Biochemist: The target is the co-chaperone protein HscB from Klebsiella pneumoniae.

Target sequence: MDYFTLFGLPASYTLSLEQLAVRYQDLQRQYHPDKFASAPAAEQLAAVQHSATINQAWQTLRHPLTRAEYLLSLHGFDLASEQHTVRDTAFLMEQLELREELDEIGQAKDEARLEAFIKRVKALFDTRHQLMVEQLQNETWDAAADTVRKLRFLDKLRSSAEELEEKLLDF

Starting minibinder sequence: SNEPPKELKASLEAFLAVQDKLSKGERKAILDRLEKRADAIADQYDREGEPHLLERVQIIKGMIEEQFQ

Predicted starting complex, target first:
Amino acid sequence: MDYFTLFGLPASYTLSLEQLAVRYQDLQRQYHPDKFASAPAAEQLAAVQHSATINQAWQTLRHPLTRAEYLLSLHGFDLASEQHTVRDTAFLMEQLELREELDEIGQAKDEARLEAFIKRVKALFDTRHQLMVEQLQNETWDAAADTVRKLRFLDKLRSSAEELEEKLLDF
Amino acid sequence: SNEPPKELKASLEAFLAVQDKLSKGERKAILDRLEKRADAIADQYDREGEPHLLERVQIIKGMIEEQFQ
Repeated sequence: MDYFTLFGLPASYTLSLEQLAVRYQDLQRQYHPDKFASAPAAEQLAAVQHSATINQAWQTLRHPLTRAEYLLSLHGFDLASEQHTVRDTAFLMEQLELREELDEIGQAKDEARLEAFIKRVKALFDTRHQLMVEQLQNETWDAAADTVRKLRFLDKLRSSAEELEEKLLDF
Repeated sequence: SNEPPKELKASLEAFLAVQDKLSKGERKAILDRLEKRADAIADQYDREGEPHLLERVQIIKGMIEEQFQ
């Protein structure tokens, strides 16, 4: 049983987060381990494992990149286990140069430049995210997988830039 | 220090600039050396606990691996 079916949703990247949250809450009320406190030990263990599965499915589908990765896995693309995943030297060179720029910003402690950098990374992410949505809608799964691989690089860069921002504000 | 990733990047850029003029054997020999160098630098940064520098070397390794394709 896939996670979309678990929540009674179509297997689509576009979904209602409100509907997803309602379905998650319904499942948690039905299968929470507290409901099995008087049950045999084997049944208590099964309830814990099922509640953990519901939580994992919730966390997977509520976040854009993990939702996309999961949807692609249903179509034969297992991005989580891939090594050597990006076949675009120009993109990788850009990623390296962006990380060098972030290091320079951090050494200079340049807060205004950091704010502009974060906005720029977000714009790069948003452009490719829109492309991914179109590719998933068109069922071009291998192209969408390539785009998700690149989005993972940009998301990691965004996270690093936000960490630096927190460090600069804490002194 | 960040000198090893910068040196490795420069070596890869030099390779990319001339790779059309290399034989298959010459190309493979250079790529094997770059990969071995990248692995050594990555191992050093892993031991030193330098995650940002390790990430840069891993990106360069990805570009090297792309050239084997």

Structural biologist: All the structures and outcomes we discuss are computed predictions, untested by experiment.

Biochemist: What does Glu13→Val do in the binder's first helix?

Structural biologist: Glu13 sits near the target's Glu97, another negative charge. The edit is predicted to be strongly beneficial, and this candidate becomes the parent for subsequent edits. Val13 only grazes the target's Met93, so the gain probably comes more from relieving repulsion than from new packing.

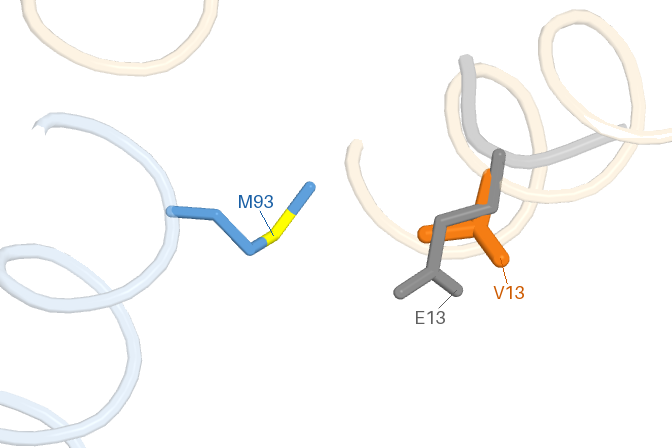
Glu13→Val beside target Met93, with the old side chain gray, the new one orange and the target residue blue. Only one of the repeated predictions is pictured each time, with dashes for its possible hydrogen bonds; a bond that most other predictions lack is treated as absent in the text.

Biochemist: And Phe68→Arg, at the end of helix 3?

Structural biologist: Phe68 has no lasting contact with the target. Arginine is computed to be slightly favorable and is carried forward. It makes no lasting contact either, so the interface doesn't explain the gain.

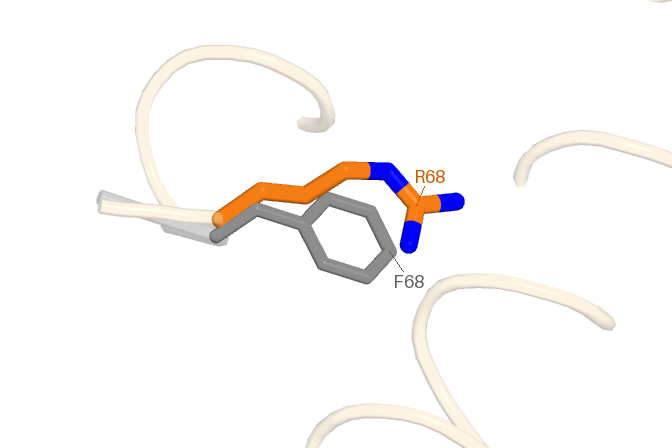
Phe68→Arg, with no target residue near enough to draw.

Biochemist: What about His52→Asn, earlier in that helix?

Structural biologist: His52 brushes the target's Ser160 and Glu163. The prediction is neutral, so the parent stays. Asn52 brushes only Ser160, suggesting that the light contact with Glu163 contributes little.

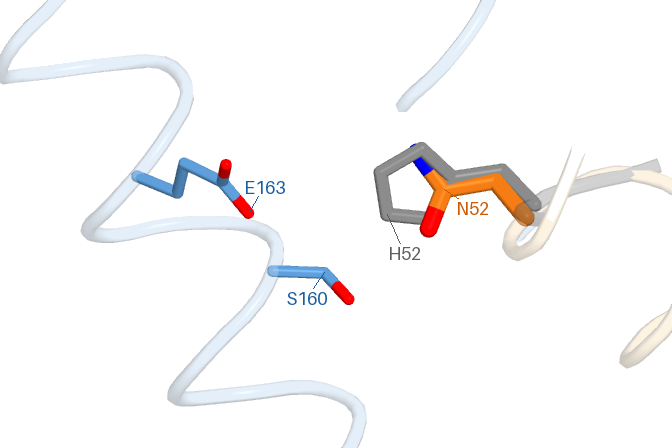
His52→Asn with target Ser160 and Glu163.

Biochemist: How does Gln58→Glu fare, also in helix 3?

Structural biologist: Gln58 lightly touches the target's His84. This edit is predicted to be neutral and isn't kept. Glu58 has no persistent target contact, while the binder's Arg56 gains packing against the target's Glu100. Position 58 seems peripheral.

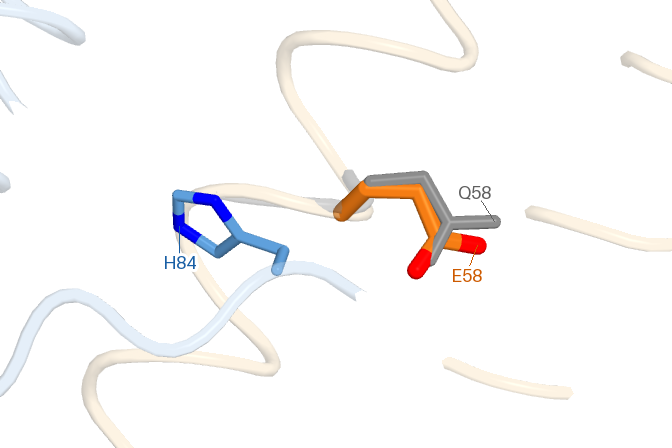
Gln58→Glu with target His84.

Biochemist: What happens with Gln69→Leu, at the binder's C-terminus?

Structural biologist: Gln69 hydrogen-bonds to the target's Arg87. The computed effect is neutral, and glutamine stays. Leu69 rests against Arg87 instead, and the binder's Glu66 gains a salt bridge to that arginine. The new interactions may simply offset the lost hydrogen bond.

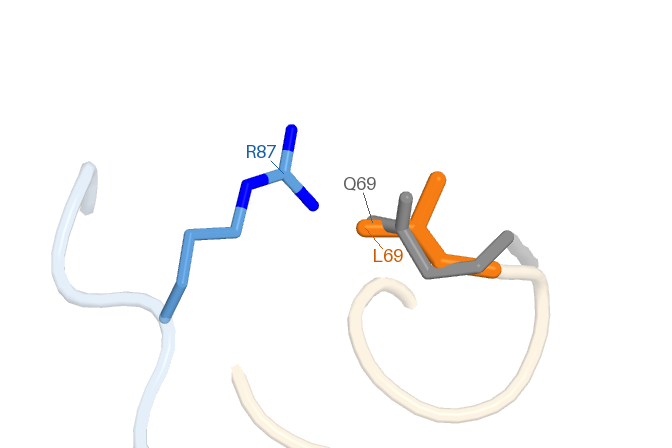
Gln69→Leu with target Arg87.

Biochemist: And Ile59→Tyr, in the middle of helix 3?

Structural biologist: Ile59 nestles among the target's Leu92, Gln95, Arg99 and Phe153. Tyrosine is predicted to be strongly deleterious, so the parent stands. No reliable bound arrangement emerges, leaving the new contacts unknown. Plausibly, a large ring with a polar tip fits poorly where a compact hydrophobic side chain sat.

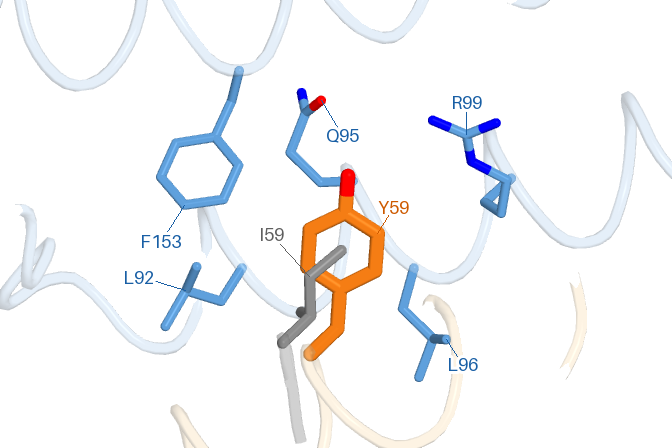
Ile59→Tyr with target Leu92, Gln95, Leu96, Arg99 and Phe153.

Biochemist: What about Leu16→Met + Glu35→Gln + Gly62→Met, one in each helix?

Structural biologist: Leu16 and Glu35 have no stable target contacts, and Gly62 just reaches the target's Leu92. The combination is computed to be favorable and becomes the parent. Met62 lies against the target's Val86, Leu92 and Phe153, Met16 grazes its Thr89, and Gln35 stays out of contact. Elsewhere, binder Glu55 gains packing with target Lys156, while binder Asn2 loses its hydrogen bond to target Asp103 and binder Met63 its packing with Thr89. Covering a hydrophobic patch with Met62 is a plausible explanation, but the edits come together, so none can take sole credit.

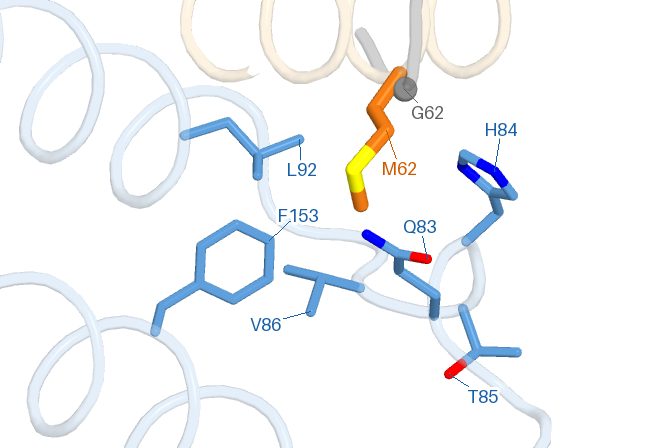
Gly62→Met with target residues including Val86, Leu92 and Phe153.

Biochemist: What does Ile59→Tyr do in this new parent?

Structural biologist: Ile59 still contacts the target's Leu92, Gln95, Arg99 and Phe153. Again the edit is computed to be strongly unfavorable and is dropped. This time tyrosine is modelled against those same residues and even hydrogen-bonds to Arg99. But surrounding contacts shift: binder Lys9 loses its salt bridge to target Glu97, and binder Glu55 and Arg56 lose packing with target Lys156 and Arg99, respectively. Despite some new packing elsewhere, accommodating the ring seems to cost more than it returns.

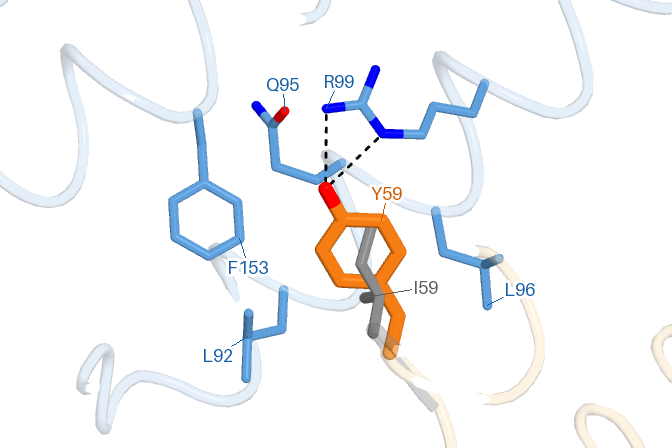
Ile59→Tyr among target Leu92, Gln95, Leu96, Arg99 and Phe153.

Biochemist: How about Glu66→His, late in helix 3?

Structural biologist: Glu66 leans on the target's Arg87. Histidine is predicted to be slightly deleterious, so glutamate stays. His66 keeps that packing and hydrogen-bonds to the target's Thr89 and the Arg87 backbone, but the binder's Gln67 loses its own bond to Thr89. Histidine may be displacing a useful neighboring interaction.

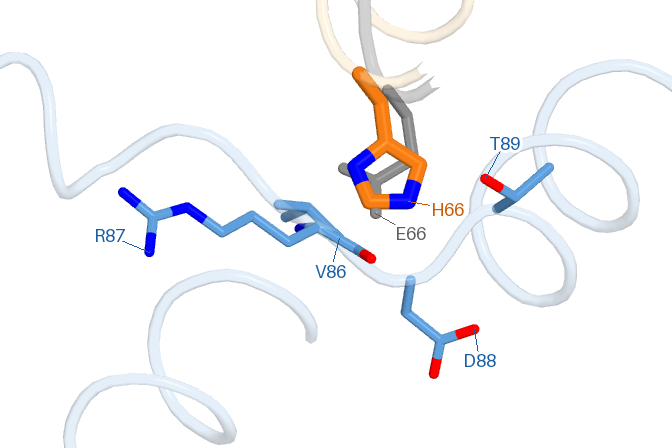
Glu66→His with target Val86, Arg87, Asp88 and Thr89.

Biochemist: And Glu55→Asp, in the same helix?

Structural biologist: Glu55 lies along the target's Arg99 and Lys156, forming salt bridges with both. This candidate is computed to be unfavorable and is set aside. Asp55 keeps the bridges but loses packing with Arg99. Among other shifts, binder Ile59 loses packing with target Phe153, and binder Gln67 its bond to target Thr89. The charge is unchanged, so glutamate's extra methylene probably matters for reach and packing.

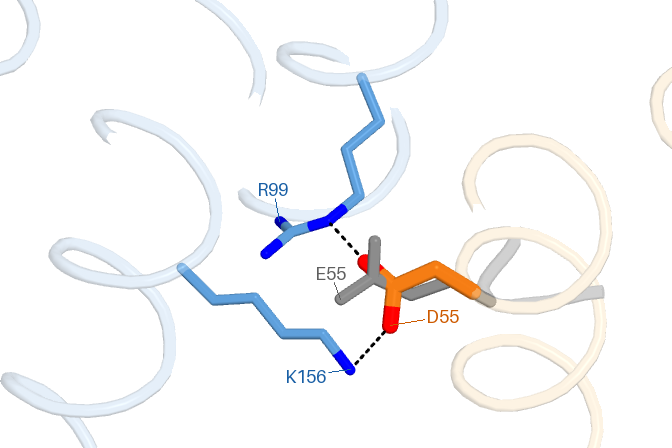
Glu55→Asp with target Arg99 and Lys156.

Biochemist: What comes of Met62→Ile?

Structural biologist: Met62 spans the target's Val86, Leu92 and Phe153. The edit is predicted to be deleterious, and methionine remains. Ile62 retains only Leu92, and the binder's salt bridges from Lys9 to target Glu97 and from Glu55 to target Arg99 disappear. The shorter, branched side chain apparently cannot cover the whole patch.

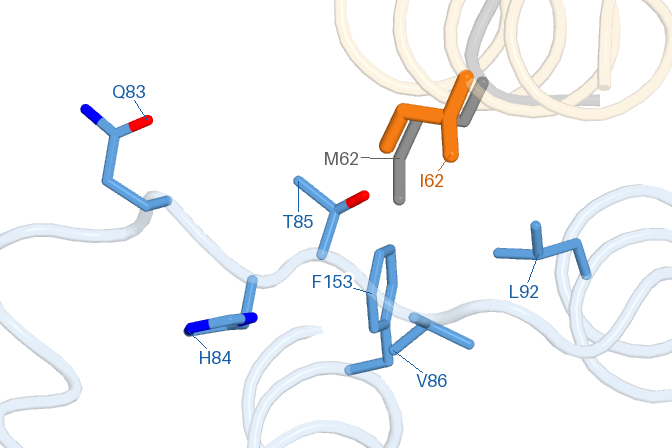
Met62→Ile with target residues including Val86, Leu92 and Phe153.

Biochemist: What about His52→Asp + Met63→Ile + Glu66→Val, all in helix 3?

Structural biologist: His52 skims the target's Asp103, Ser160 and Glu163, Met63 rests on its Leu92 and Met93, and Glu66 on its Arg87. Together the edits are predicted to be neutral, leaving the parent unchanged. Ile63 and Val66 keep those packing partners, while Asp52 skims only Ser160. The preserved packing may explain the tolerance, although opposing effects could also cancel.

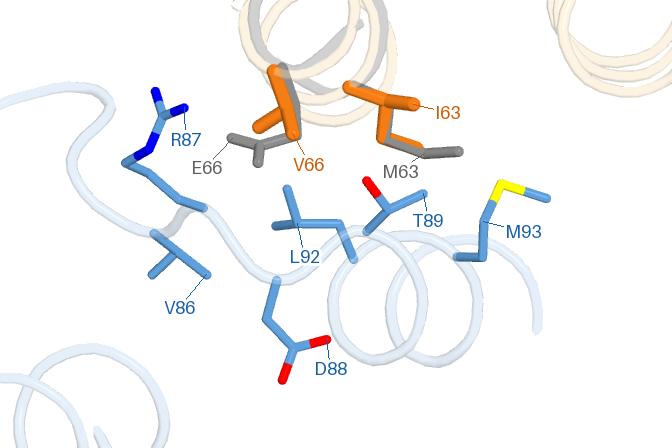
Met63→Ile + Glu66→Val with target residues including Arg87, Leu92 and Met93.

Biochemist: Back in helix 1, what does Lys9→Arg do?

Structural biologist: Lys9 lies against the target's Leu96 and Glu100 and forms salt bridges with its Glu97 and Glu100. Arginine is computed to be unfavorable, so lysine stays. Arg9 adds packing with the target's Met93 and keeps the Glu100 bridge, but loses the one to Glu97. Lysine's amino group may be better placed to serve both glutamates.

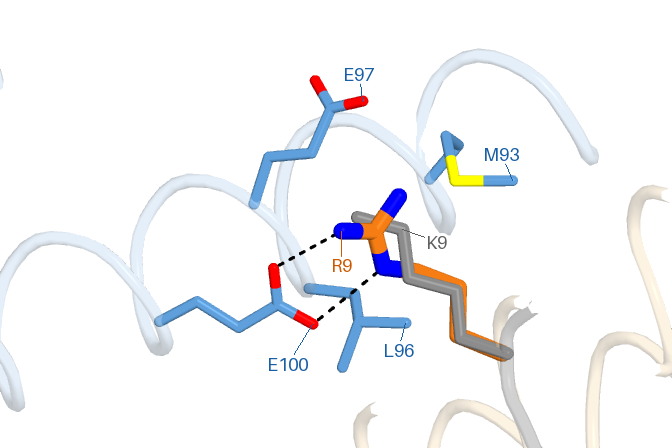
Lys9→Arg with target Met93, Leu96, Glu97 and Glu100.

Biochemist: And Met62→Arg?

Structural biologist: Met62 covers the target's Val86, Leu92 and Phe153. A deleterious effect is predicted, and the parent is retained. Arg62 contacts Phe153 and hydrogen-bonds to the backbone of the target's His84, but gives up Val86 and Leu92. Binder Ile59 also loses Phe153, and binder Glu55 its bridge to target Arg99. Taken with isoleucine, this suggests that the site needs both length and hydrophobicity.

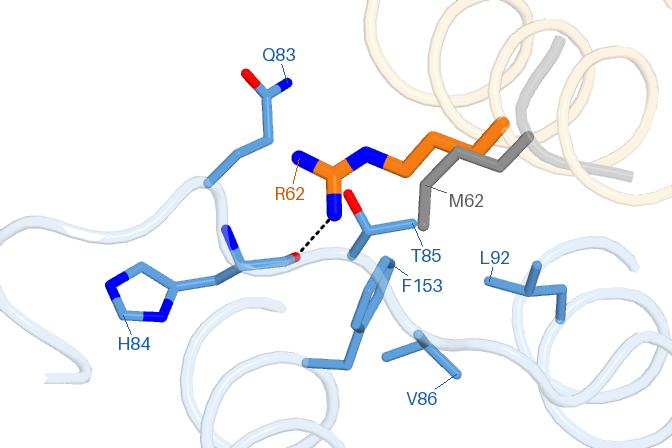
Met62→Arg with target residues including His84, Val86, Leu92 and Phe153.

Biochemist: How does Leu53→His fare, early in helix 3?

Structural biologist: Leu53 makes only glancing contact with the target's Asp103. The edit is computed to be unfavorable and isn't adopted. His53 touches Asp103 just as lightly, so its own contacts don't explain the result. The effect may be indirect, since binder Lys9 and Glu55 lose their salt bridges to target Glu97 and Arg99, respectively.

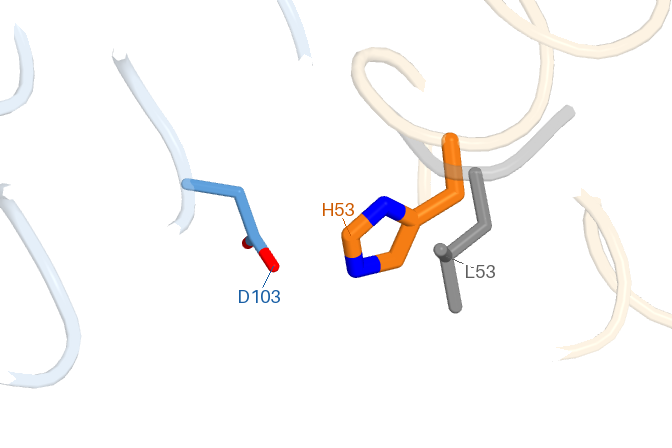
Leu53→His with target Asp103.

Biochemist: What happens with Lys9→Val?

Structural biologist: Lys9 reaches over the target's Leu96 to pair with its Glu97 and Glu100. Valine is predicted to be strongly deleterious, and lysine is kept. Val9 merely brushes the target's Met93 and Leu96 and can form no salt bridge. Binder Glu55 also loses its bridge to target Lys156. Losing both charge and reach likely explains why valine costs more than arginine.

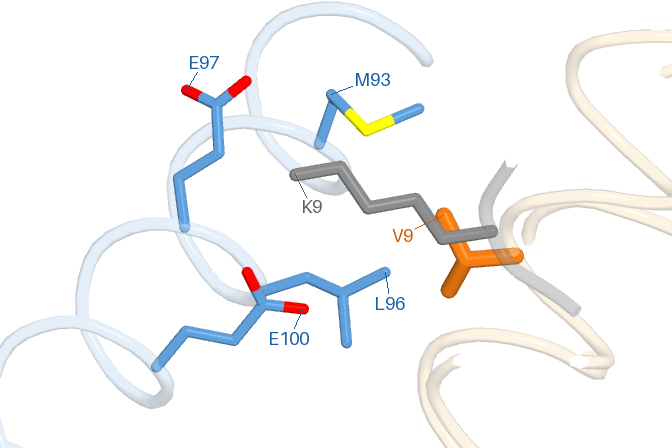
Lys9→Val with target Met93, Leu96, Glu97 and Glu100.

Biochemist: And Lys9→Thr + Ile59→Gln + Gln67→Asn?

Structural biologist: Lys9 pairs with the target's Glu97 and Glu100, Ile59 sits in the site around its Leu92 and Phe153, and Gln67 hydrogen-bonds to its Thr89. This candidate is computed to be highly unfavorable and is discarded. Its placement on the target is too uncertain to read contacts from. Removing a charge, making a hydrophobic position polar and shortening a hydrogen-bonding side chain could each contribute, but their shares can't be separated.

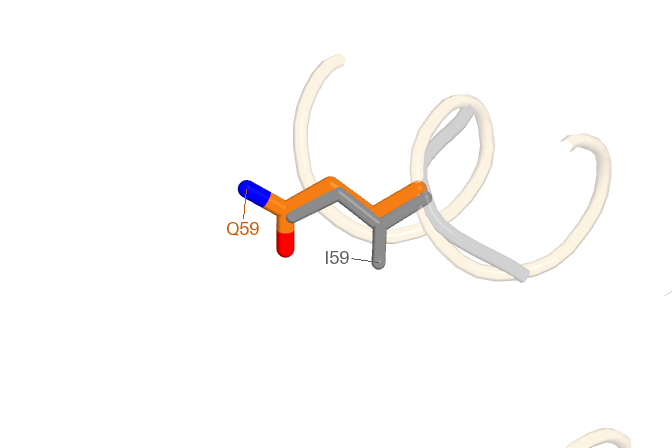
Ile59→Gln, with the old binder overlaid on the new pose and no target residue near enough to draw.

Biochemist: What about Met63→His?

Structural biologist: Met63 sits against the target's Leu92 and Met93. The predicted effect is strongly deleterious, so methionine stays. The binder can't be placed reliably, so I can only infer that a polar, rigid ring suits this hydrophobic surface poorly, whereas isoleucine was tolerated in combination.

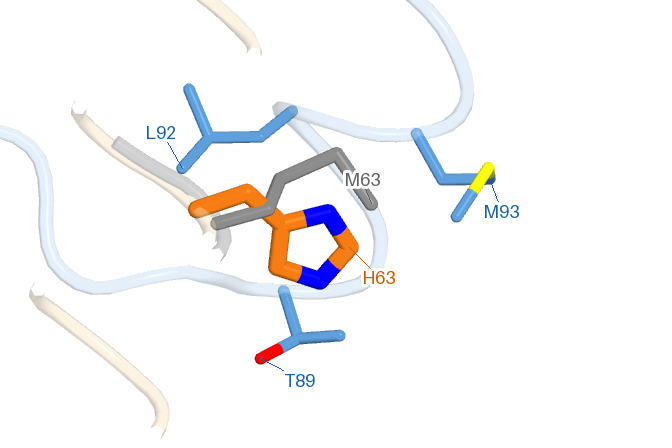
Met63→His with target Thr89, Leu92 and Met93.

Biochemist: Which design comes out best overall?

Structural biologist: The one carrying Glu13→Val + Leu16→Met + Glu35→Gln + Gly62→Met + Phe68→Arg. It is computed to be far more favorable than the start, with a confidently predicted interface.

Final sequence: SNEPPKELKASLVAFMAVQDKLSKGERKAILDRLQKRADAIADQYDREGEPHLLERVQIIKMMIEEQRQ

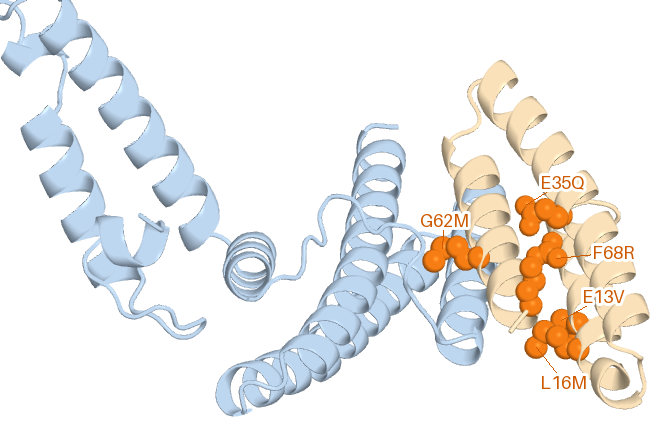
The final complex, with the target pale blue, the binder pale orange and side chains that differ from the start as orange spheres.

Biochemist: So what does this target want from a binder?

Structural biologist: The predictions favor a hydrophobic face on binder helix 3 against the target's Val86, Leu92, Met93, Leu96 and Phe153. On the binder, that means compact isoleucine at 59, long, flexible methionine at 62 and a nonpolar side chain at 63, with Ile60 alongside.

Around that face, they favor complementary charges with the proper reach: binder Lys9 for target Glu97 and Glu100, and binder Glu55 for target Arg99 and Lys156. The final model also pairs binder Arg56 with target Glu100 and Asp103, binder Lys6 with target Glu104, and binder Gln67 with target Thr89, though no edit isolates their value.

They argue against a negative charge at binder position 13, a bulky ring at 59, a shorter or charged side chain at 62, histidine at 53 or 63, and even conservative swaps at 9 and 55. Positions 52, 58 and 69 appear more forgiving.